The target is a CinA family protein from Gammaproteobacteria.

Target sequence: MQDIARNVVKNAINCKVNLSVAESCTGGLISKLITDIPGSSNCFSQGLVTYSDDAKTKLLGINTEDLLRFGAVSEFTAKKMAERVAKINNSDFSLAVTGIAGPTGGTVEKPVGTVWIAWGVKIQDKFALESELFVFSGDRNEIRNQSAIMALLGINERIKISKSV

Starting nanobody, numbered sequentially rather than by an antibody scheme: QVQLQESGGGLVQAGGSLRLSCAVSGIIFSRAILYWYRQAPGKQRELVAIILNQVNTWYADSAKGRFTISRDNTKNTVYLQMDNLKPEDTAVYYCNALWDDEEYWGQGTQVTVSS

Folding the sequences together gives this model.
Amino acid sequence: MQDIARNVVKNAINCKVNLSVAESCTGGLISKLITDIPGSSNCFSQGLVTYSDDAKTKLLGINTEDLLRFGAVSEFTAKKMAERVAKINNSDFSLAVTGIAGPTGGTVEKPVGTVWIAWGVKIQDKFALESELFVFSGDRNEIRNQSAIMALLGINERIKISKSV
Amino acid sequence: QVQLQESGGGLVQAGGSLRLSCAVSGIIFSRAILYWYRQAPGKQRELVAIILNQVNTWYADSAKGRFTISRDNTKNTVYLQMDNLKPEDTAVYYCNALWDDEEYWGQGTQVTVSS
Repeated sequence: MQDIARNVVKNAINCKVNLSVAESCTGGLISKLITDIPGSSNCFSQGLVTYSDDAKTKLLGINTEDLLRFGAVSEFTAKKMAERVAKINNSDFSLAVTGIAGPTGGTVEKPVGTVWIAWGVKIQDKFALESELFVFSGDRNEIRNQSAIMALLGINERIKISKSV
Repeated sequence: QVQLQESGGGLVQAGGSLRLSCAVSGIIFSRAILYWYRQAPGKQRELVAIILNQVNTWYADSAKGRFTISRDNTKNTVYLQMDNLKPEDTAVYYCNALWDDEEYWGQGTQVTVSS
């Protein structure tokens, strides 16, 4: 995991872009992995842990009726988290993670291990938002680790693509 | 005691293929995240591929379309199939496992691609 975070920080600094992170089920793991890298303050100033629905409303301004309608673990909410954390921090790139790490909280439709990851890329004052659904296996820590790995790999790819254009 | 043992390295001509294996003991292999890294002479170690489970994989740009990571949970073994090898693929290849919040490394296997 550290080598992945190191590549994210290196590429973000080289491209002179800044990053923001909104975490729910990962509980700050992604922000820790980024800040473990010396020099990360040159590309990363803010990670928000919005662990509850109330926190998503209060910290990110996500509409309460939308959270009730779509649920905290949804494509809508993941994309909104990524959009809002980037807007608040005026970031070039963002990522958001929301999911069910377990051991409880799963349903037939959204079993334990269901995780939405979203990425935002700033284009002329708007964000291009992409998302991906995963169903990870394992215990709570294993689900959180897999989520962090895929989130960091995804933001690194988007930074690298922006450089080549 | 956790042990990772790479094998399948060697000398191969450009355009050839190799299959690396890493036998893992001392962990619950089916719950581990498995990685292949490589380190070329005078270069920093780089990540080549990841396998989270039988479905979720990731590849570095240098490996996409040429390399395939796979795992056999009945043999506690992770593989790297390397096709269309190039001289720039010459490196020591390492397997790595993340299990129970700890990372474990193999000793590496040499891959040499001649033109």

All structures here are computer models, and every effect on binding is predicted from them rather than measured.

The binder's Ile50, in CDR2, only grazes the target's Ile4, Ile149 and Leu153. Does changing isoleucine 50 to tyrosine compromise predicted binding relative to the reference, the best design so far?

Yes, severely, and the starting design remains the reference. The variant finds no reliable binding position. Light contact need not mean spare room, and the ring is probably too bulky.

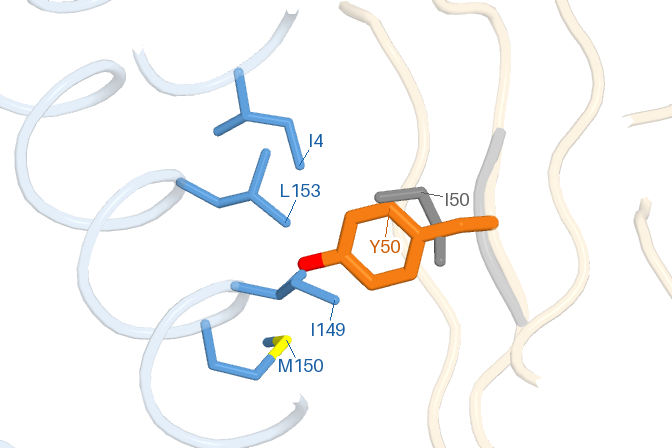
Isoleucine 50 to tyrosine, laid onto the earlier design's pose near target Ile4, Ile149, Met150 and Leu153, with the old side chain gray, the new one orange and target residues blue. The close-ups each come from a single predicted structure, whose polar contacts are dashed; the text follows the consensus of the predictions, so the two can differ.

In CDR1, the binder's Ile33 rests against Gln146 and Ile149 on a target helix. Is changing isoleucine 33 to proline expected to damage binding?

It is; predicted binding suffers. Proline only brushes Gln146 and loses Ile149, probably because its ring folds back onto the backbone and reaches less far.

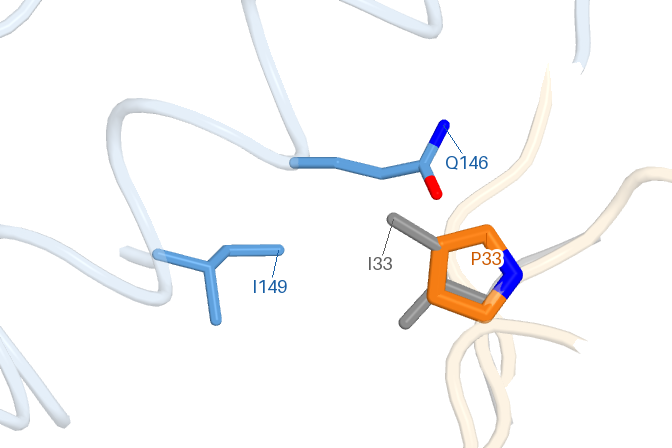
Isoleucine 33 to proline, with target Gln146 and Ile149.

The binder's Trp58, in CDR2, lies against the target's Leu153 and hydrogen-bonds to Glu157. Does changing tryptophan 58 to isoleucine sacrifice predicted binding strength?

Yes, strength is sacrificed. Isoleucine meets Met150 instead, and the binder's Leu47 and Leu52 lose some packing. A small aliphatic group apparently cannot replace a broad ring that also donates a hydrogen bond.

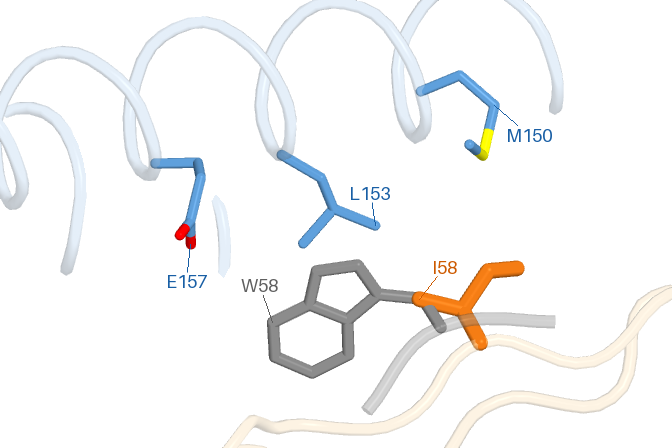
Tryptophan 58 to isoleucine, with target Met150, Leu153 and Glu157.

The binder's Ile33 still sits against the target's Gln146 and Ile149. After changing isoleucine 33 to tyrosine, is the binder predicted to attach better?

No, far less well. No dependable model of the complex emerges, which suggests that the space against this helix is too tight for tyrosine.

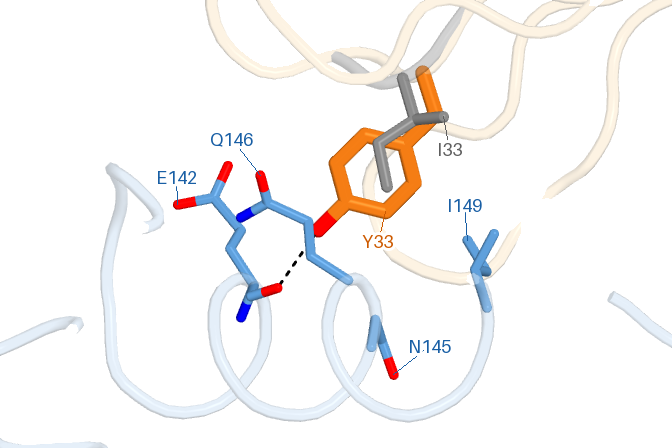
Isoleucine 33 to tyrosine, with target Glu142, Asn145, Gln146 and Ile149.

The binder's Leu52, in CDR2, nestles among the target's Phe136, Gln146 and Met150. Does changing leucine 52 to glutamine compromise modelled binding?

Yes, badly, and the binder has no convincing placement. Burying a polar amide against phenylalanine and methionine probably costs hydrogen bonds to water that this patch cannot replace.

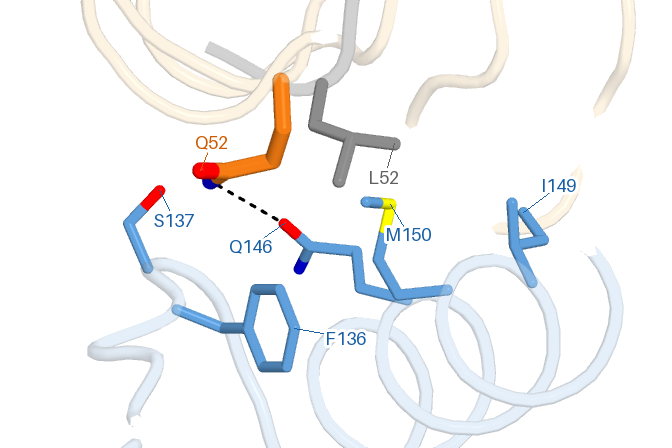
Leucine 52 to glutamine, with target Phe136, Ser137, Gln146, Ile149 and Met150.

In CDR3, the binder's Asp101 hydrogen-bonds to the target's Asn141 and Asn145. Does changing aspartate 101 to asparagine damage predicted binding?

It doesn't; predicted binding improves, and this variant becomes the reference. Asparagine keeps the same partners, while the binder's Arg45 comes near the like-charged target Arg6, so the contacts do not explain the gain. Shedding a negative charge near the target's acidic Asp139 and Glu142 may help.

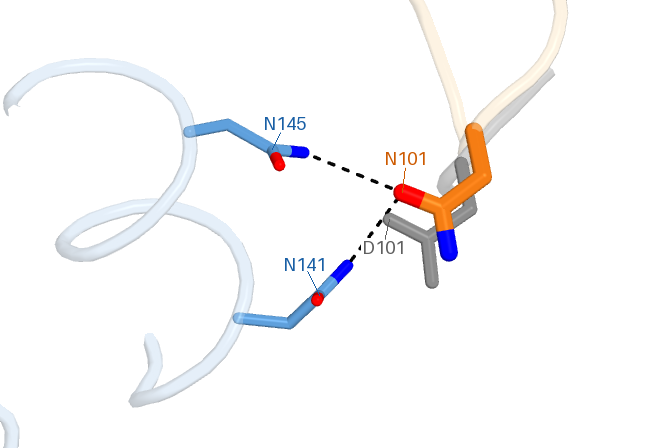
Aspartate 101 to asparagine, with target Asn141 and Asn145.

In this reference, the binder's Ile50 lightly touches the target's Ile4, Ile149 and Leu153. Does changing isoleucine 50 to phenylalanine sacrifice computed binding strength?

Yes, a great deal, and no reliable pose is found. Phenylalanine lacks tyrosine's hydroxyl yet fares similarly, pointing to the ring's bulk as the likely problem.

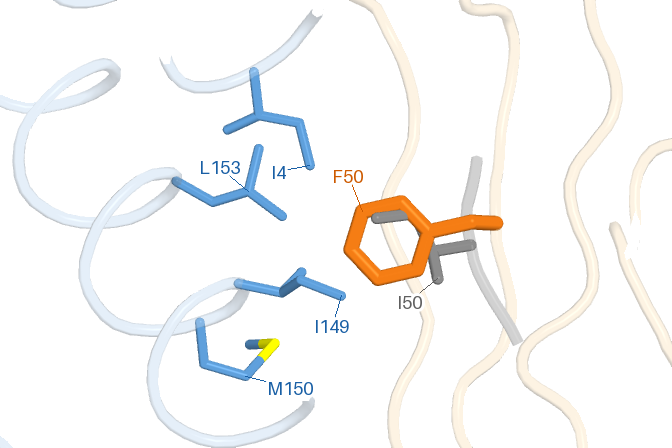
Isoleucine 50 to phenylalanine, with target Ile4, Ile149, Met150 and Leu153.

The binder's Asn101 hydrogen-bonds to both Asn141 and Asn145 of the target. After changing asparagine 101 to histidine, should the binder attach better in the model?

No, it attaches less well. Histidine leans on Asn141 and bonds to it, but lets go of Asn145. A compact side chain seems better shaped to bridge them.

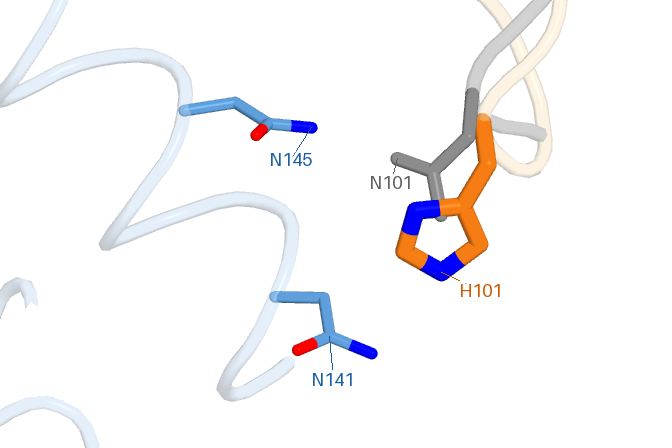
Asparagine 101 to histidine, with target Asn141 and Asn145.

The binder's Arg31, in CDR1, forms salt bridges with the target's Asp139 and Glu142 and lies along the latter. Does changing arginine 31 to tyrosine compromise predicted binding?

Yes, it does. The ring rests on Gly138 and Glu142, but the salt bridges vanish, and the binder's framework residues Tyr37 and Gln44 lose contacts. Packing apparently cannot replace charge pairing at this acidic spot.

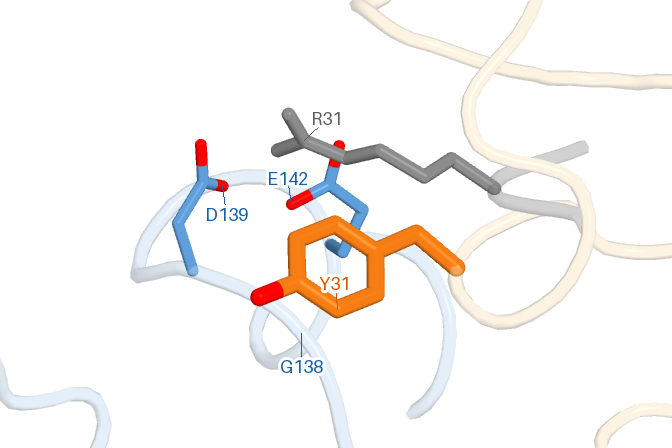
Arginine 31 to tyrosine, with target Gly138, Asp139 and Glu142.

The binder's Asn56, in CDR2, just skims the target's Val135 and Phe136. Is changing asparagine 56 to proline expected to damage binding?

It is; predicted binding suffers. Proline makes no lasting target contact, and the nearby binder Trp58 stops packing against Glu157. So little is lost directly that a distorted CDR2 backbone may be the cause.

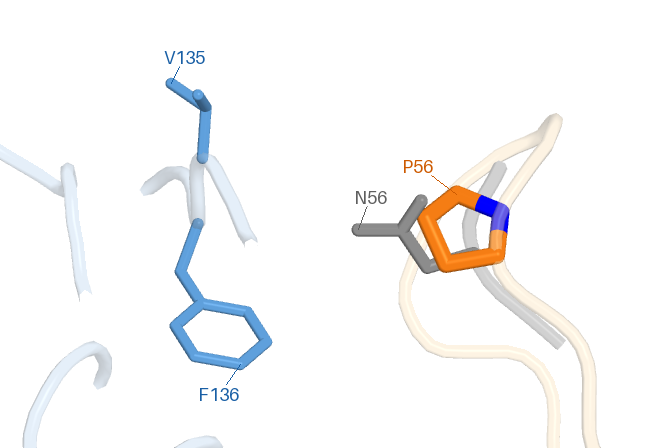
Asparagine 56 to proline, with target Val135 and Phe136.

In CDR3, the binder's Glu103 hydrogen-bonds to the backbone of the target's Met1. Does changing glutamate 103 to isoleucine sacrifice predicted binding strength?

Yes, heavily. Isoleucine cannot make that bond and finds no steady partner. The binder's Tyr37 and Arg45 also lose the target's Asp3, and its Gln44 loses Lys10, suggesting that the glutamate anchors this whole side of the interface.

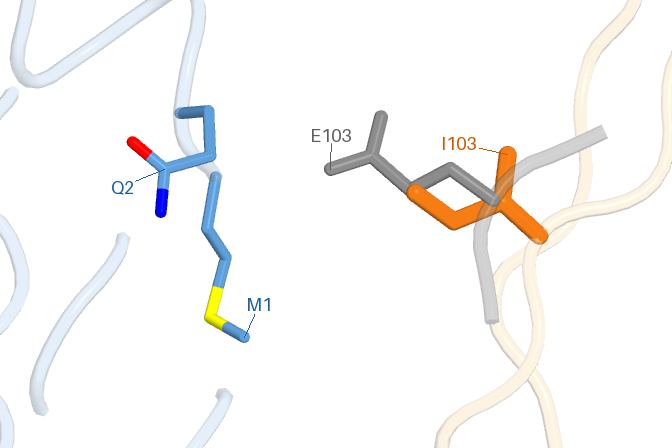
Glutamate 103 to isoleucine, with target Met1 and Gln2.

In the current reference, the binder's Trp58 lies against the target's Leu153 and Glu157. After changing tryptophan 58 to tyrosine, is the binder predicted to attach better?

No, about as before, so the reference keeps tryptophan. Tyrosine covers the same residues and hydrogen-bonds to Glu157. It seems to supply what isoleucine lacks, an aromatic face with a polar group.

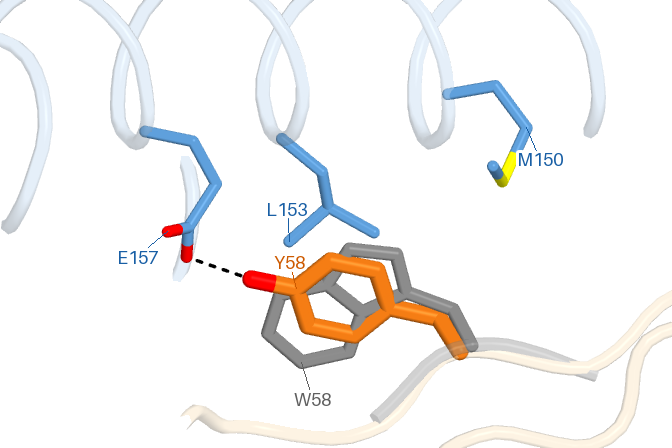
Tryptophan 58 to tyrosine, with target Met150, Leu153 and Glu157.

The binder's Arg31 still pairs with the target's Asp139 and Glu142. Does changing arginine 31 to phenylalanine compromise modelled binding?

Yes, severely. Like tyrosine, it rests on Gly138 and Glu142 without salt bridges, and new ones from the binder's Asp61 and Lys64 do not compensate. A wholly nonpolar ring probably suits these carboxylates even less than tyrosine does.

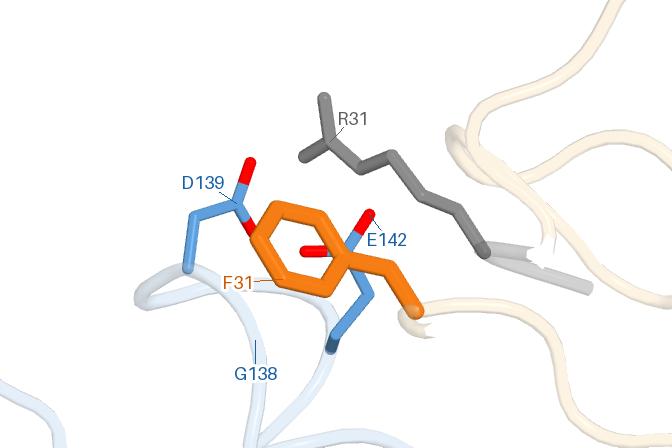
Arginine 31 to phenylalanine, with target Gly138, Asp139 and Glu142.

Starting again from the binder's Arg31 and its salt bridges to the target's Asp139 and Glu142, does changing arginine 31 to asparagine damage predicted binding?

It does; predicted binding suffers. Asparagine touches Glu142 but makes no salt bridge. Polarity alone seems insufficient from a short, neutral side chain.

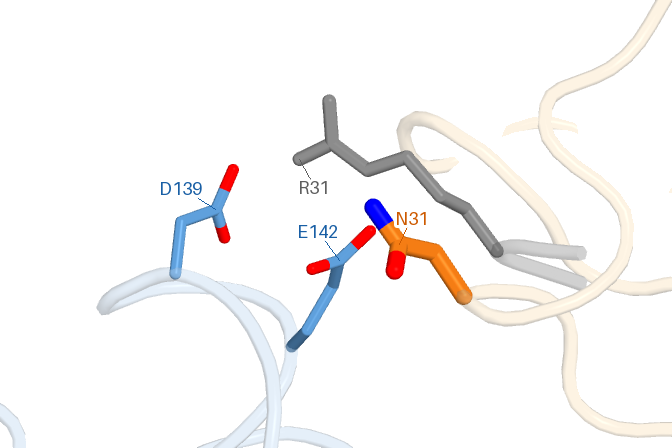
Arginine 31 to asparagine, with target Asp139 and Glu142.

With the binder's Arg31 again engaging the target's Asp139 and Glu142, does changing arginine 31 to lysine sacrifice computed binding strength?

No, strength improves, and this variant becomes the reference. Lysine keeps the salt bridge to Asp139 and lies along Glu142 without bridging to it. The binder's Leu52 gains contact with Ile149, and its Asn53 a hydrogen bond to Gln146. Positive charge appears to be the requirement, and the slimmer lysine may let CDR2 settle closer.

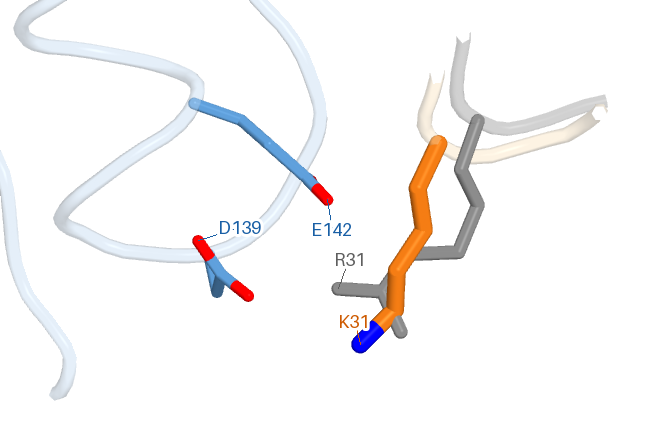
Arginine 31 to lysine, with target Asp139 and Glu142.

The binder's Leu52 now fits among the target's Phe136, Gln146, Ile149 and Met150. After changing leucine 52 to phenylalanine, is the binder expected to attach better?

No, much less well. The ring keeps the helix contacts but loses Phe136, while the binder's Ile33 and Asn53 both lose their hold on Gln146. Together with the glutamine result, this suggests the site needs leucine's size and shape as well as its hydrophobicity.

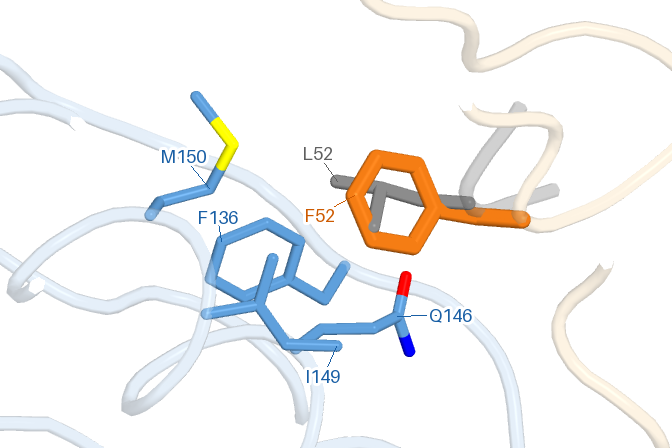
Leucine 52 to phenylalanine, with target Phe136, Gln146, Ile149 and Met150.

The binder's Ile33 continues to press against the target's Gln146 and Ile149. Does changing isoleucine 33 to aspartate compromise predicted binding?

Yes, greatly. Aspartate hardly reaches either residue, and the binder's Lys31 loses its salt bridge to Asp139. A carboxylate is probably costly to bury beside Ile149, especially near an acidic patch.

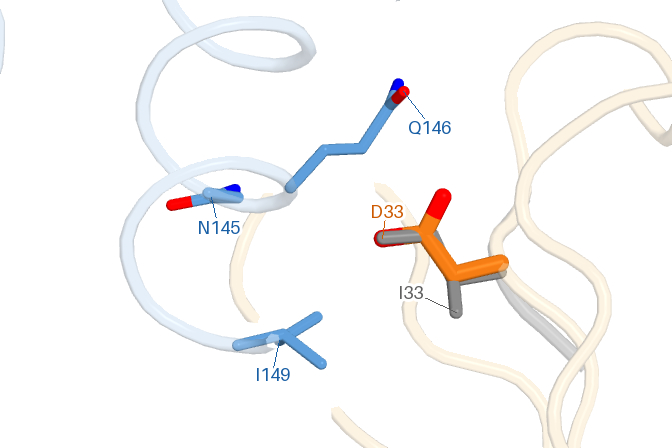
Isoleucine 33 to aspartate, with target Asn145, Gln146 and Ile149.

The binder's Asn53, in CDR2, hydrogen-bonds to the target's Gln146. Does changing asparagine 53 to leucine damage predicted binding?

It doesn't; predicted binding improves, and this variant becomes the reference. Leucine fits against Ser137, Glu142 and Gln146, while its backbone hydrogen-bonds to Gln146. The binder's Ile33 and Leu98 also gain contact with Asn145, though Leu52 loses Ile149. Even polar residues offer carbon surfaces, and leucine probably benefits by covering them while a bond to Gln146 survives.

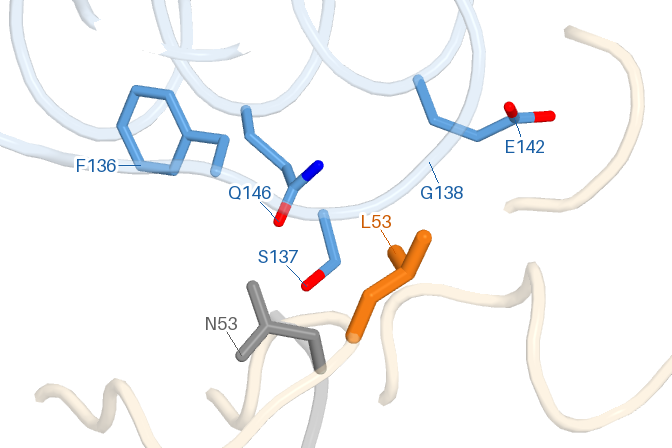
Asparagine 53 to leucine, with target Phe136, Ser137, Gly138, Glu142 and Gln146.

The best design overall carries three changes: arginine 31 to lysine, asparagine 53 to leucine and aspartate 101 to asparagine. It is predicted to bind far better than the starting design, with a confidently modelled interface.

Final sequence: QVQLQESGGGLVQAGGSLRLSCAVSGIIFSKAILYWYRQAPGKQRELVAIILLQVNTWYADSAKGRFTISRDNTKNTVYLQMDNLKPEDTAVYYCNALWDNEEYWGQGTQVTVSS

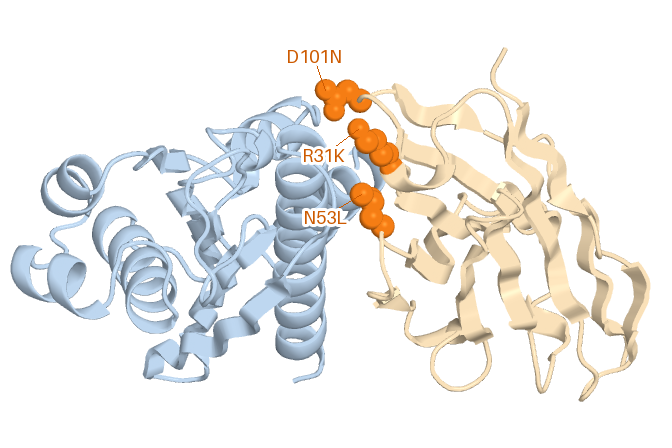
The whole final complex, with the target pale blue, the binder pale orange and the side chains that differ from the start as orange spheres.

Against the target's helix around Gln146, Ile149 and Met150, the predictions favor medium-sized aliphatic side chains: isoleucine at binder positions 33 and 50, and leucine at 52 and 53. Farther along, beside the target's Leu153 and Glu157, binder position 58 does best with an aromatic ring that can hydrogen-bond, either tryptophan or tyrosine.

Around that core, they favor a positive charge at binder position 31, preferably lysine, facing the target's Asp139, and a small neutral amide at 101 between the target's Asn141 and Asn145. They also favor keeping the binder's Glu103 bonded to the backbone of the target's Met1. The binder's Tyr37, Gln44, Arg45 and Leu47 contact the target's first helix, but no trial tests them directly.

The predictions argue against aromatic rings at binder positions 33, 50 and 52, aspartate at 33, glutamine at 52, proline at 33 or 56, and histidine at 101. They likewise disfavor neutral residues at 31 and isoleucine at 58 or 103.